Refining a minibinder against Aec76

The surface of Aec76 that this binder covers is mostly helical, a patch of hydrophobic side chains and a tyrosine set among positively charged arginines. The binder, a miniprotein of 85 residues, lays its first helix across it. Every structure and binding outcome here is a computed prediction, and none is measured.

Target sequence: MKTLPDTHVREASSCPSPVTIWQTLLSRLLGQHYGLTLNDTPFADERVIEQHIEAGISLCDAVNFLVEKYALVRTDQPGFSTCPRSQLINSIDILRARRATGLMTRDNYRTVNNITLGKHPEKR

Starting binder sequence: SLSKKEEIINSLYYYIERILLLINDSIEKGYKKKSDFKEEEIELFYKYRKGFEEIEDDDEEVLEILEKFKISFKKRIEIIDKYLN

The two are predicted to dock like this:
């Protein structure tokens, strides 16, 4: 389901809006891996985020476009690492960001997963 | 609201994603043998493995998803099992 929870007087908070999910995850991904904030990127503008969501662009692709365009370098590697280093983020980085921000539960899996993968119903 | 089928599919993805995180976290931490793992991490591994393996359904879409994930899941399980055994 792509819609946010009903604004009924049910009370309680619920799954965040698609824009809020992008803001939350982009902030985590940019900060954790590149030392940037949303304000350092075009994603400071909510309308840019909305346009990406409408275009069906995945969150991973959105970040990696920035990485490639601006030759961003990851800053989150220890001085010594046994793992190969890559400047791009991947699906594991998305999962880690979801875990770190509370967006990785059974109840919100499909909503959050679809939004991060750029999935939504084609209308016409 | 979710249908029963959708809840099963969500559980499959949830277990797979949790196993993926355990594997990739272990690689990033440089784990190479059983003693590098915390007991909690080992318990979580077997918990998620059991949860995935116990999912059963006769729905064609669920079976197709299970078959696809069994191949990928087996490879991931073998990585951790190599260290735990």
């Amino acid at each position: 389901m792509k819609t946010l929870p009903d604004t009924h007087v049910r009370e309680a908070s619920s799954c965040p809006s698609p824009v809020t999910i992008w803001q939350t995850l982009l902030s985590r991904l940019l900060g954790q891996h590149y030392g940037l904030t949303l304000n350092d990127t075009p994603f400071a503008d909510e309308r840019v985020i909305e346009q990406h969501i409408e275009a069906g662009i995945s969150l991973c692709d959105a970040v990696n476009f920035l990485v490639e365009k601006y030759a961003l370098v990851r800053t989150d590697q220890p001085g010594f690492s046994t793992c190969p280093r890559s400047q791009l983020i991947n699906s594991i980085d998305i999962l880690r960001a979801r875990r770190a921000t509370g967006l990785m539960t059974r109840d919100n899996y499909r909503t959050v997963n679809n939004i991060t993968l750029g999935k939504h119903p084609e209308k016409r | 609201s979710l249908s029963k089928k959708e809840e099963i599919i969500n559980s499959l993805y949830y277990y797979i994603e949790r196993i993926l995180l355990l594997i990739n976290d272990s690689i990033e931490k440089g784990y190479k043998k059983k003693s590098d793992f915390k007991e909690e991490e080992i318990e979580l591994f077997y918990k998620y493995r059991k949860g995935f393996e116990e999912i059963e359904d006769d729905d064609e879409e669920v079976l197709e998803i299970l078959e696809k994930f069994k191949i990928s899941f087996k490879k991931r399980i073998e990585i951790i099992d190599k260290y735990l055994n």

At one end of the helix, binder Glu6 forms a salt bridge with target Arg110. Binder Asn10 and Tyr13 rest against target Tyr109, while binder Tyr14 and Tyr15 meet target Arg106. In the middle, binder Glu17, Arg18 and Leu21 gather around target Leu95 and Met104. At the far end, binder Asn24 touches target Ile92, and binder Asp25 and Glu28 pair with target arginines. Each round makes one or two substitutions in the running best, initially this design.

Round 1. Were the binder to take on a change of glutamate 6 to aspartate, the predicted result would be essentially no change in binding. The salt bridge to target Arg110 disappears, and the shorter aspartate finds no lasting partner. This suggests that the bridge contributes little, as is common for charge pairs exposed to water. The starting design remains the running best.

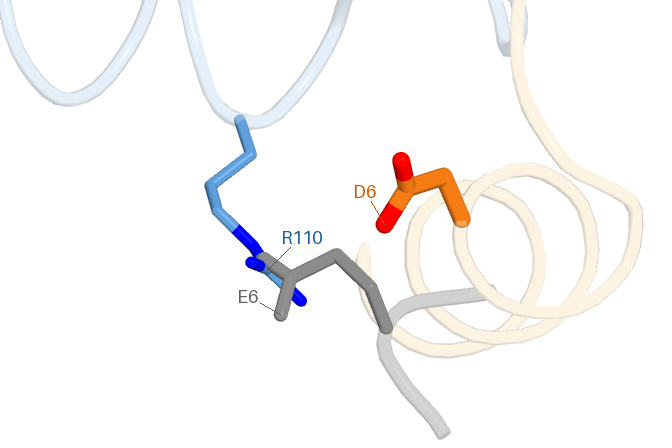
Glutamate 6 to aspartate beside target Arg110, with the old side chain in gray, the new one in orange and the target in blue. Only one of the repeated predictions is pictured each time, with dashes for its possible hydrogen bonds; some don't hold up in repeat predictions, and the text doesn't count them.

Round 2. With tyrosine 15 to isoleucine and leucine 21 to alanine, predicted binding weakens sharply. Binder Tyr15 hydrogen bonds to target Arg106, and Leu21 nestles among target Leu95, Arg96, Arg99 and Met104. The variant cannot be placed reliably on the target. Alanine plausibly leaves a hollow where leucine sat, but the two effects cannot be separated, and both substitutions are dropped.

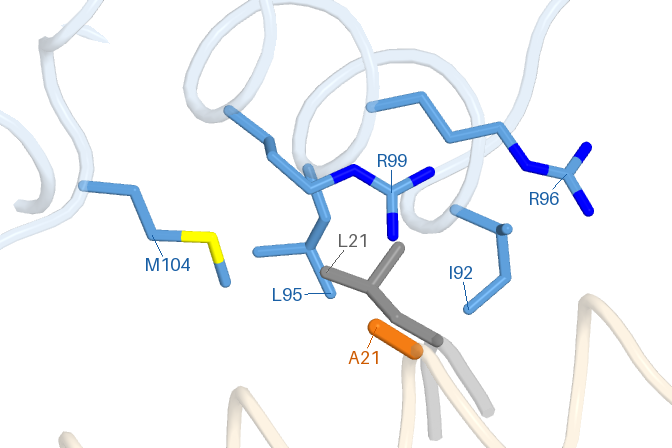
Leucine 21 to alanine, overlaid on the earlier design's pose, among target Leu95, Arg96, Arg99 and Met104.

Round 3. Applied to this binder, tyrosine 15 to phenylalanine is predicted to be about neutral for binding. Without its hydroxyl, the ring loses the hydrogen bond and only grazes target Arg106, while binder Glu17 slips off target Met104. The hydroxyl seems dispensable, which casts suspicion on position 21 in the previous round. The running best keeps tyrosine.

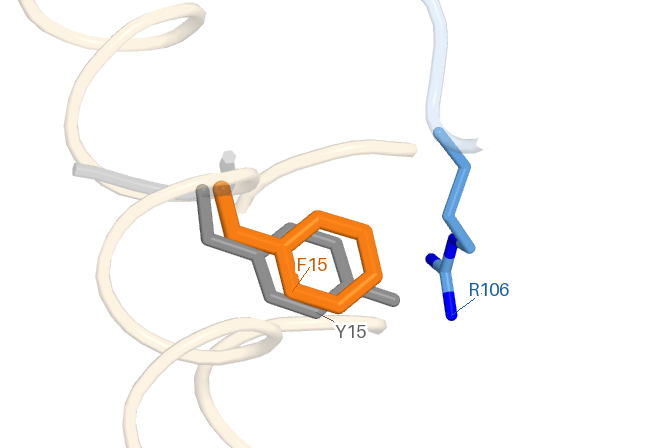
Tyrosine 15 to phenylalanine beside target Arg106.

Round 4. What leucine 21 to threonine and arginine 49 to aspartate produce is much weaker predicted binding, with no dependable bound arrangement. Threonine is smaller and more polar than leucine, probably a poor match for target Leu95 and Met104. Binder Arg49, in the second helix, has no stable contact with the target, though reversing its charge could also matter. Neither is kept.

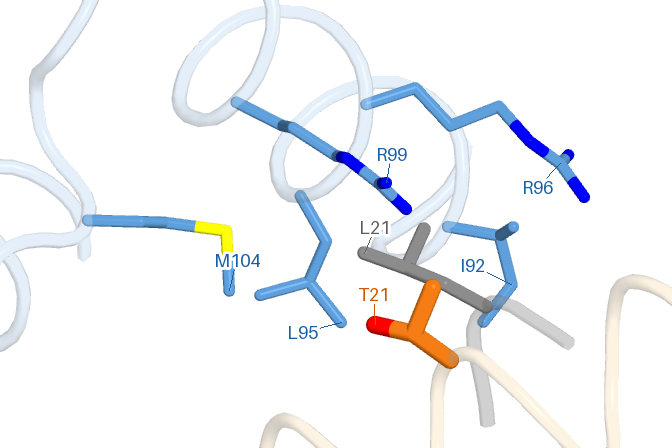
Leucine 21 to threonine among target Ile92, Leu95, Arg96, Arg99 and Met104.

Round 5. Introduced into the binder, tyrosine 13 to methionine gives a predicted affinity that is greatly improved. Methionine lies against target Tyr109, as tyrosine did, but its neighbors adjust. Binder Asn10 now reaches target Arg110 and binder Tyr14 reaches target Tyr109, while binder Glu17 gives up its salt bridge to target Arg98 and its contact with Met104. The slimmer, flexible side chain may let this part of the helix settle more snugly. This variant becomes the running best.

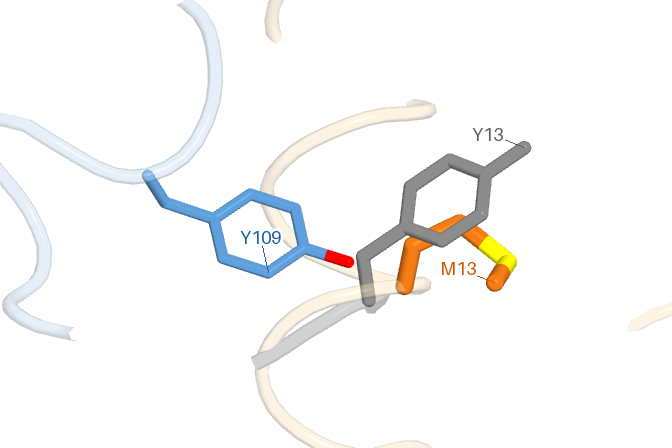
Tyrosine 13 to methionine beside target Tyr109.

Round 6. Introducing tyrosine 14 to isoleucine greatly decreases the computed affinity. The tyrosine spans target Thr105, Arg106 and Tyr109, whereas isoleucine touches Met104, Thr105 and Tyr109, and the binder shifts. Binder Asn10 leaves target Arg110, and the hydrogen bonds from binder Ser11 to target Arg106 and binder Glu17 to target Tyr109 break. The broad ring appears to position the helix, and it stays.

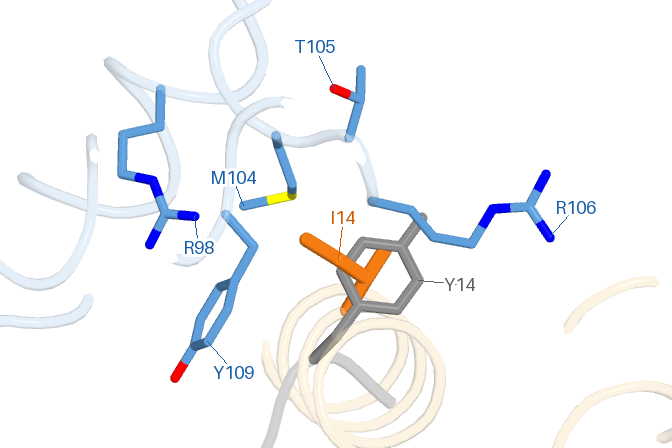
Tyrosine 14 to isoleucine near target Met104, Thr105, Arg106 and Tyr109.

Round 7. Were the binder to take on tyrosine 14 to glutamine and glutamate 17 to isoleucine, the expected result would be a large loss of binding. Both original residues touch target Tyr109, so the pair removes an aromatic contact and a hydrogen bond to the same side chain. That may be why no clear binding mode emerges. The running best is unchanged.

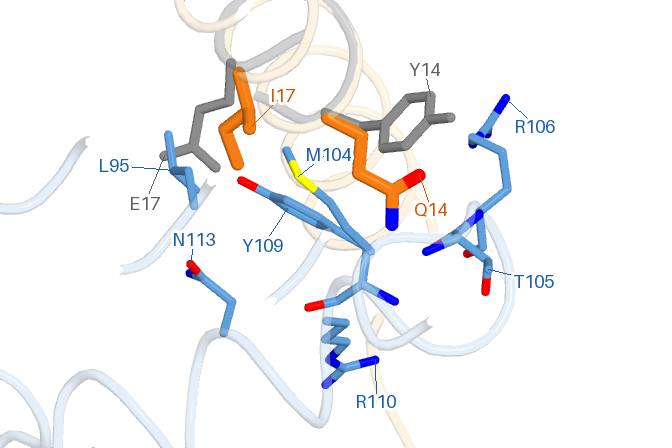
Tyrosine 14 to glutamine and glutamate 17 to isoleucine, overlaid on the earlier pose, near target Leu95, Arg106 and Tyr109.

Round 8. With glutamate 6 to tryptophan, modeled binding weakens greatly, and the binder's placement becomes uncertain. The salt bridge to target Arg110 is no longer possible, but aspartate lost it at little cost in the starting design. The bulky ring is therefore a likelier cause, unless the bridge matters more alongside binder Met13. Glutamate stays.

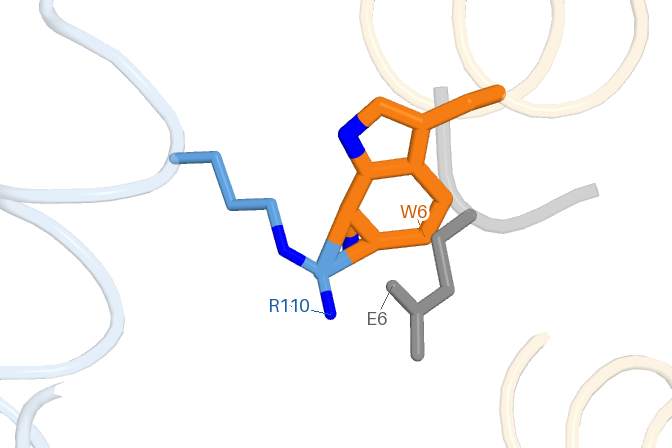
Glutamate 6 to tryptophan beside target Arg110.

Round 9. Applied to the running best, glutamate 28 to glutamine is predicted to be strongly detrimental to binding. Glutamate forms a salt bridge with target Arg96, and the variant has no trustworthy docked position. Because glutamine preserves the size while removing the charge, the negative charge is probably what counts. The substitution is discarded.

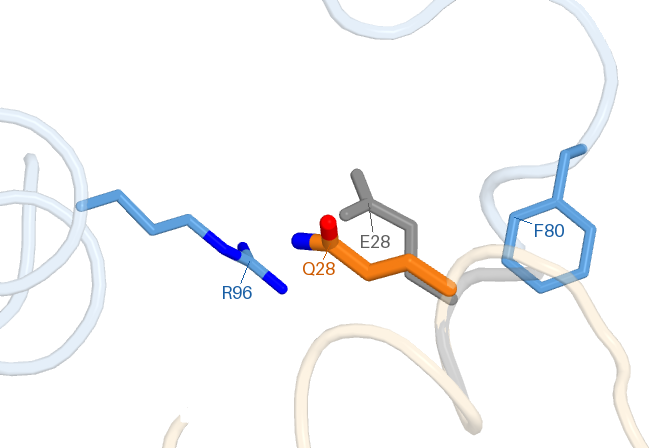
Glutamate 28 to glutamine, overlaid on the earlier pose, near target Phe80 and Arg96.

Round 10. What lysine 29 to methionine produces is far weaker computed binding. The lysine makes no persistent contact with the target, yet the variant lacks a well-defined complex. The contacts do not explain this result, and lysine is retained.

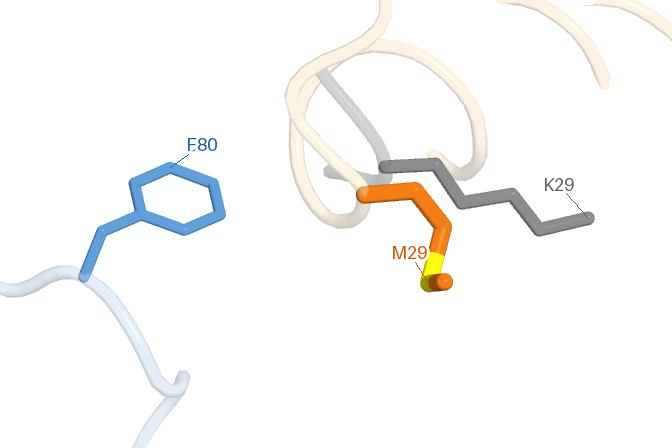
Lysine 29 to methionine near target Phe80.

Round 11. Introduced into the binder, leucine 21 to methionine gives a modeled affinity that is severely compromised. Leucine fits between target Leu95, Met104, Arg96 and Arg99, while the methionine variant finds no convincing fit. Since both are hydrophobic and similar in size, the site seems to prefer leucine's branched shape, a reading consistent with the alanine and threonine variants. Leucine stays.

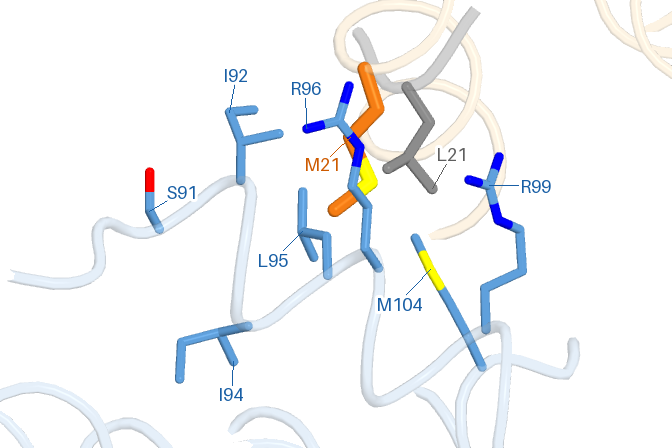
Leucine 21 to methionine, overlaid on the earlier pose, among target Leu95, Arg96, Arg99 and Met104.

Round 12. Introducing asparagine 24 to tyrosine and lysine 29 to glutamine sharply decreases the predicted affinity. Binder Asn24 leans on target Ile92 and makes a backbone hydrogen bond with target Arg96. The variant's contacts are too uncertain to read. Tyrosine might crowd this spot, but replacing binder Lys29 alone has already proved costly, so either could be responsible. Both are dropped.

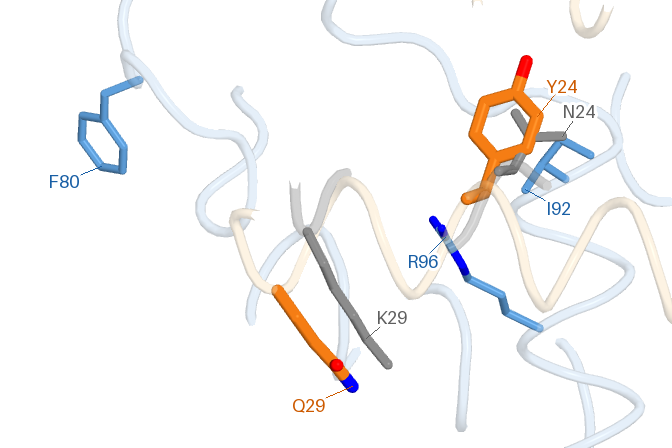
Asparagine 24 to tyrosine and lysine 29 to glutamine near target Phe80, Ile92 and Arg96.

Round 13. Were the binder to take on arginine 18 to isoleucine and glutamate 28 to lysine, the predicted result would be a heavy loss of binding, with no settled orientation. Binder Arg18 lies against target Met104 and hydrogen bonds to its backbone, a bond that isoleucine's side chain cannot make. Lysine puts a positive charge where glutamate paired with target Arg96. Either could do harm, and neither is carried forward.

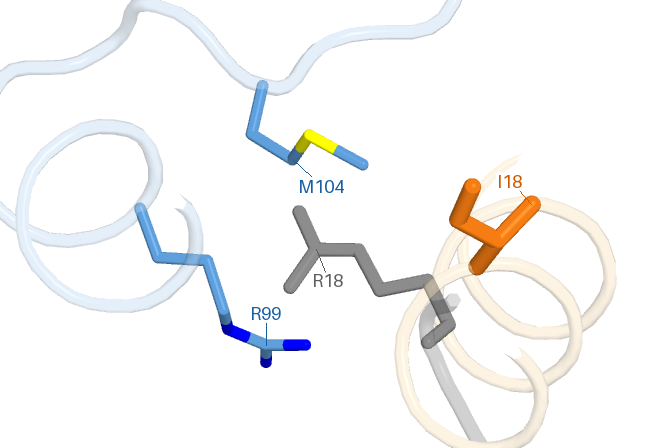
Arginine 18 to isoleucine near target Arg99 and Met104.

Round 14. With isoleucine 27 to asparagine, expected binding falls steeply, and the complex is poorly defined. The isoleucine has no regular partner on the target, so the contacts offer no explanation. Asparagine is polar and less suited to a helix, and it might unsettle the binder's own fold. The running best stands.

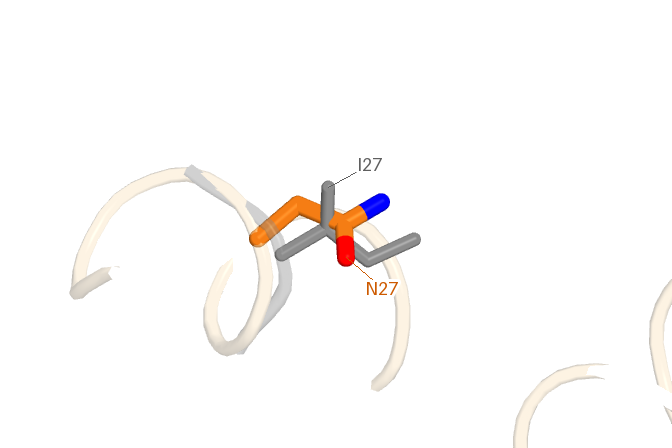
Isoleucine 27 to asparagine, with no target residue close enough to be drawn.

Round 15. Applied to this binder, glutamate 17 to tyrosine is predicted to be highly detrimental to binding. Glutamate sits against target Leu95 and Tyr109 and hydrogen bonds to the latter. The variant cannot be positioned with confidence, perhaps because a rigid ring fails to reproduce that geometry in the space available. Glutamate is kept.

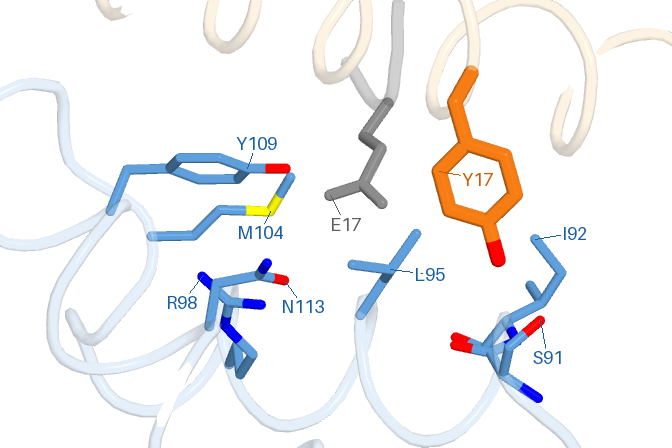
Glutamate 17 to tyrosine, overlaid on the earlier pose, near target Leu95, Arg98, Met104 and Tyr109.

Round 16. What asparagine 10 to serine and arginine 18 to glutamine produce is tighter predicted binding. Serine keeps asparagine's contact with target Arg110 but not the one with Tyr109. Glutamine, like arginine, rests on target Met104 and hydrogen bonds to its backbone. Shedding a positive charge near so many target arginines may help, although neither substitution is tested alone. Both enter the running best.

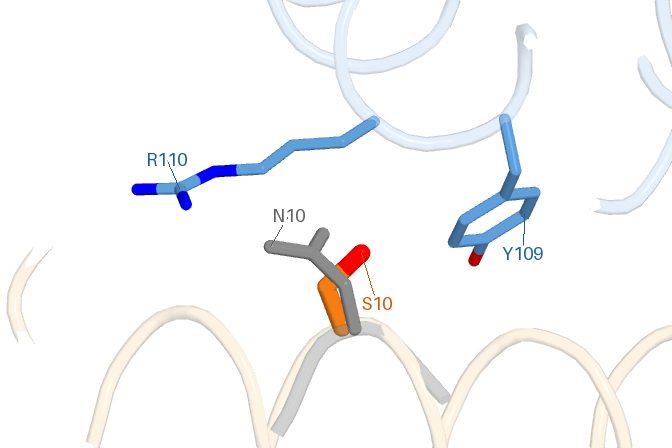
Asparagine 10 to serine beside target Tyr109 and Arg110.

Round 17. Introduced together, glutamate 17 to isoleucine and asparagine 24 to threonine give a computed affinity that is badly compromised, with no reliable bound structure. Isoleucine cannot supply the hydrogen bond to target Tyr109, and threonine may disturb the fit against target Ile92 and Arg96. Both also branch close to the backbone, which helices tend to disfavor. Neither is kept.

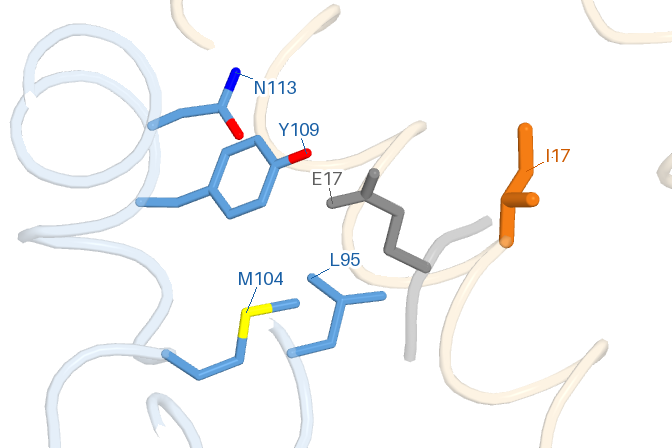
Glutamate 17 to isoleucine, overlaid on the earlier pose, near target Leu95, Met104, Tyr109 and Asn113.

The best design overall comes from round 16 and carries asparagine 10 to serine, tyrosine 13 to methionine and arginine 18 to glutamine. It is predicted to bind far better than the starting design, with a confidently modeled interface.

Final binder sequence: SLSKKEEIISSLMYYIEQILLLINDSIEKGYKKKSDFKEEEIELFYKYRKGFEEIEDDDEEVLEILEKFKISFKKRIEIIDKYLN

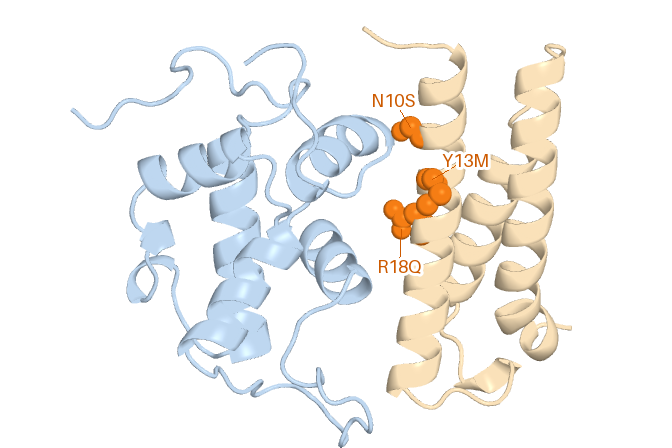
The final complex, with the target in pale blue, the binder in pale orange and the side chains that differ from the start as orange spheres.

The predictions favor a helix that fits closely in two places. Around target Tyr109, they favor a flexible methionine at binder position 13, a tyrosine at 14 that also covers target Thr105 and Arg106, and a hydrogen-bonding glutamate at 17. Against target Leu95, Arg96 and Arg99, they favor leucine at binder position 21, with a compact asparagine at 24 beside target Ile92. Serine at binder position 10 and glutamine at 18 are favored as a pair, the glutamine preserving a bond to the backbone of target Met104.

The target's arginines call for acidic or polar partners: binder Glu28 for Arg96, Asp25 for Arg96 and Arg99, Ser11 for Arg106, and Glu6 for Arg110. The evidence is clearest for binder Glu28, while Asp25 and Ser11 are untested. The Glu6 bridge and the binder's Tyr15 hydroxyl look dispensable, at least in the starting design.

The predictions disfavor large rings at binder positions 6 and 17, loss of the ring at 14, reshaping the leucine at 21 and removing the negative charge at 28. They also favor keeping binder Ile27 and Lys29, even though neither holds on to the target directly.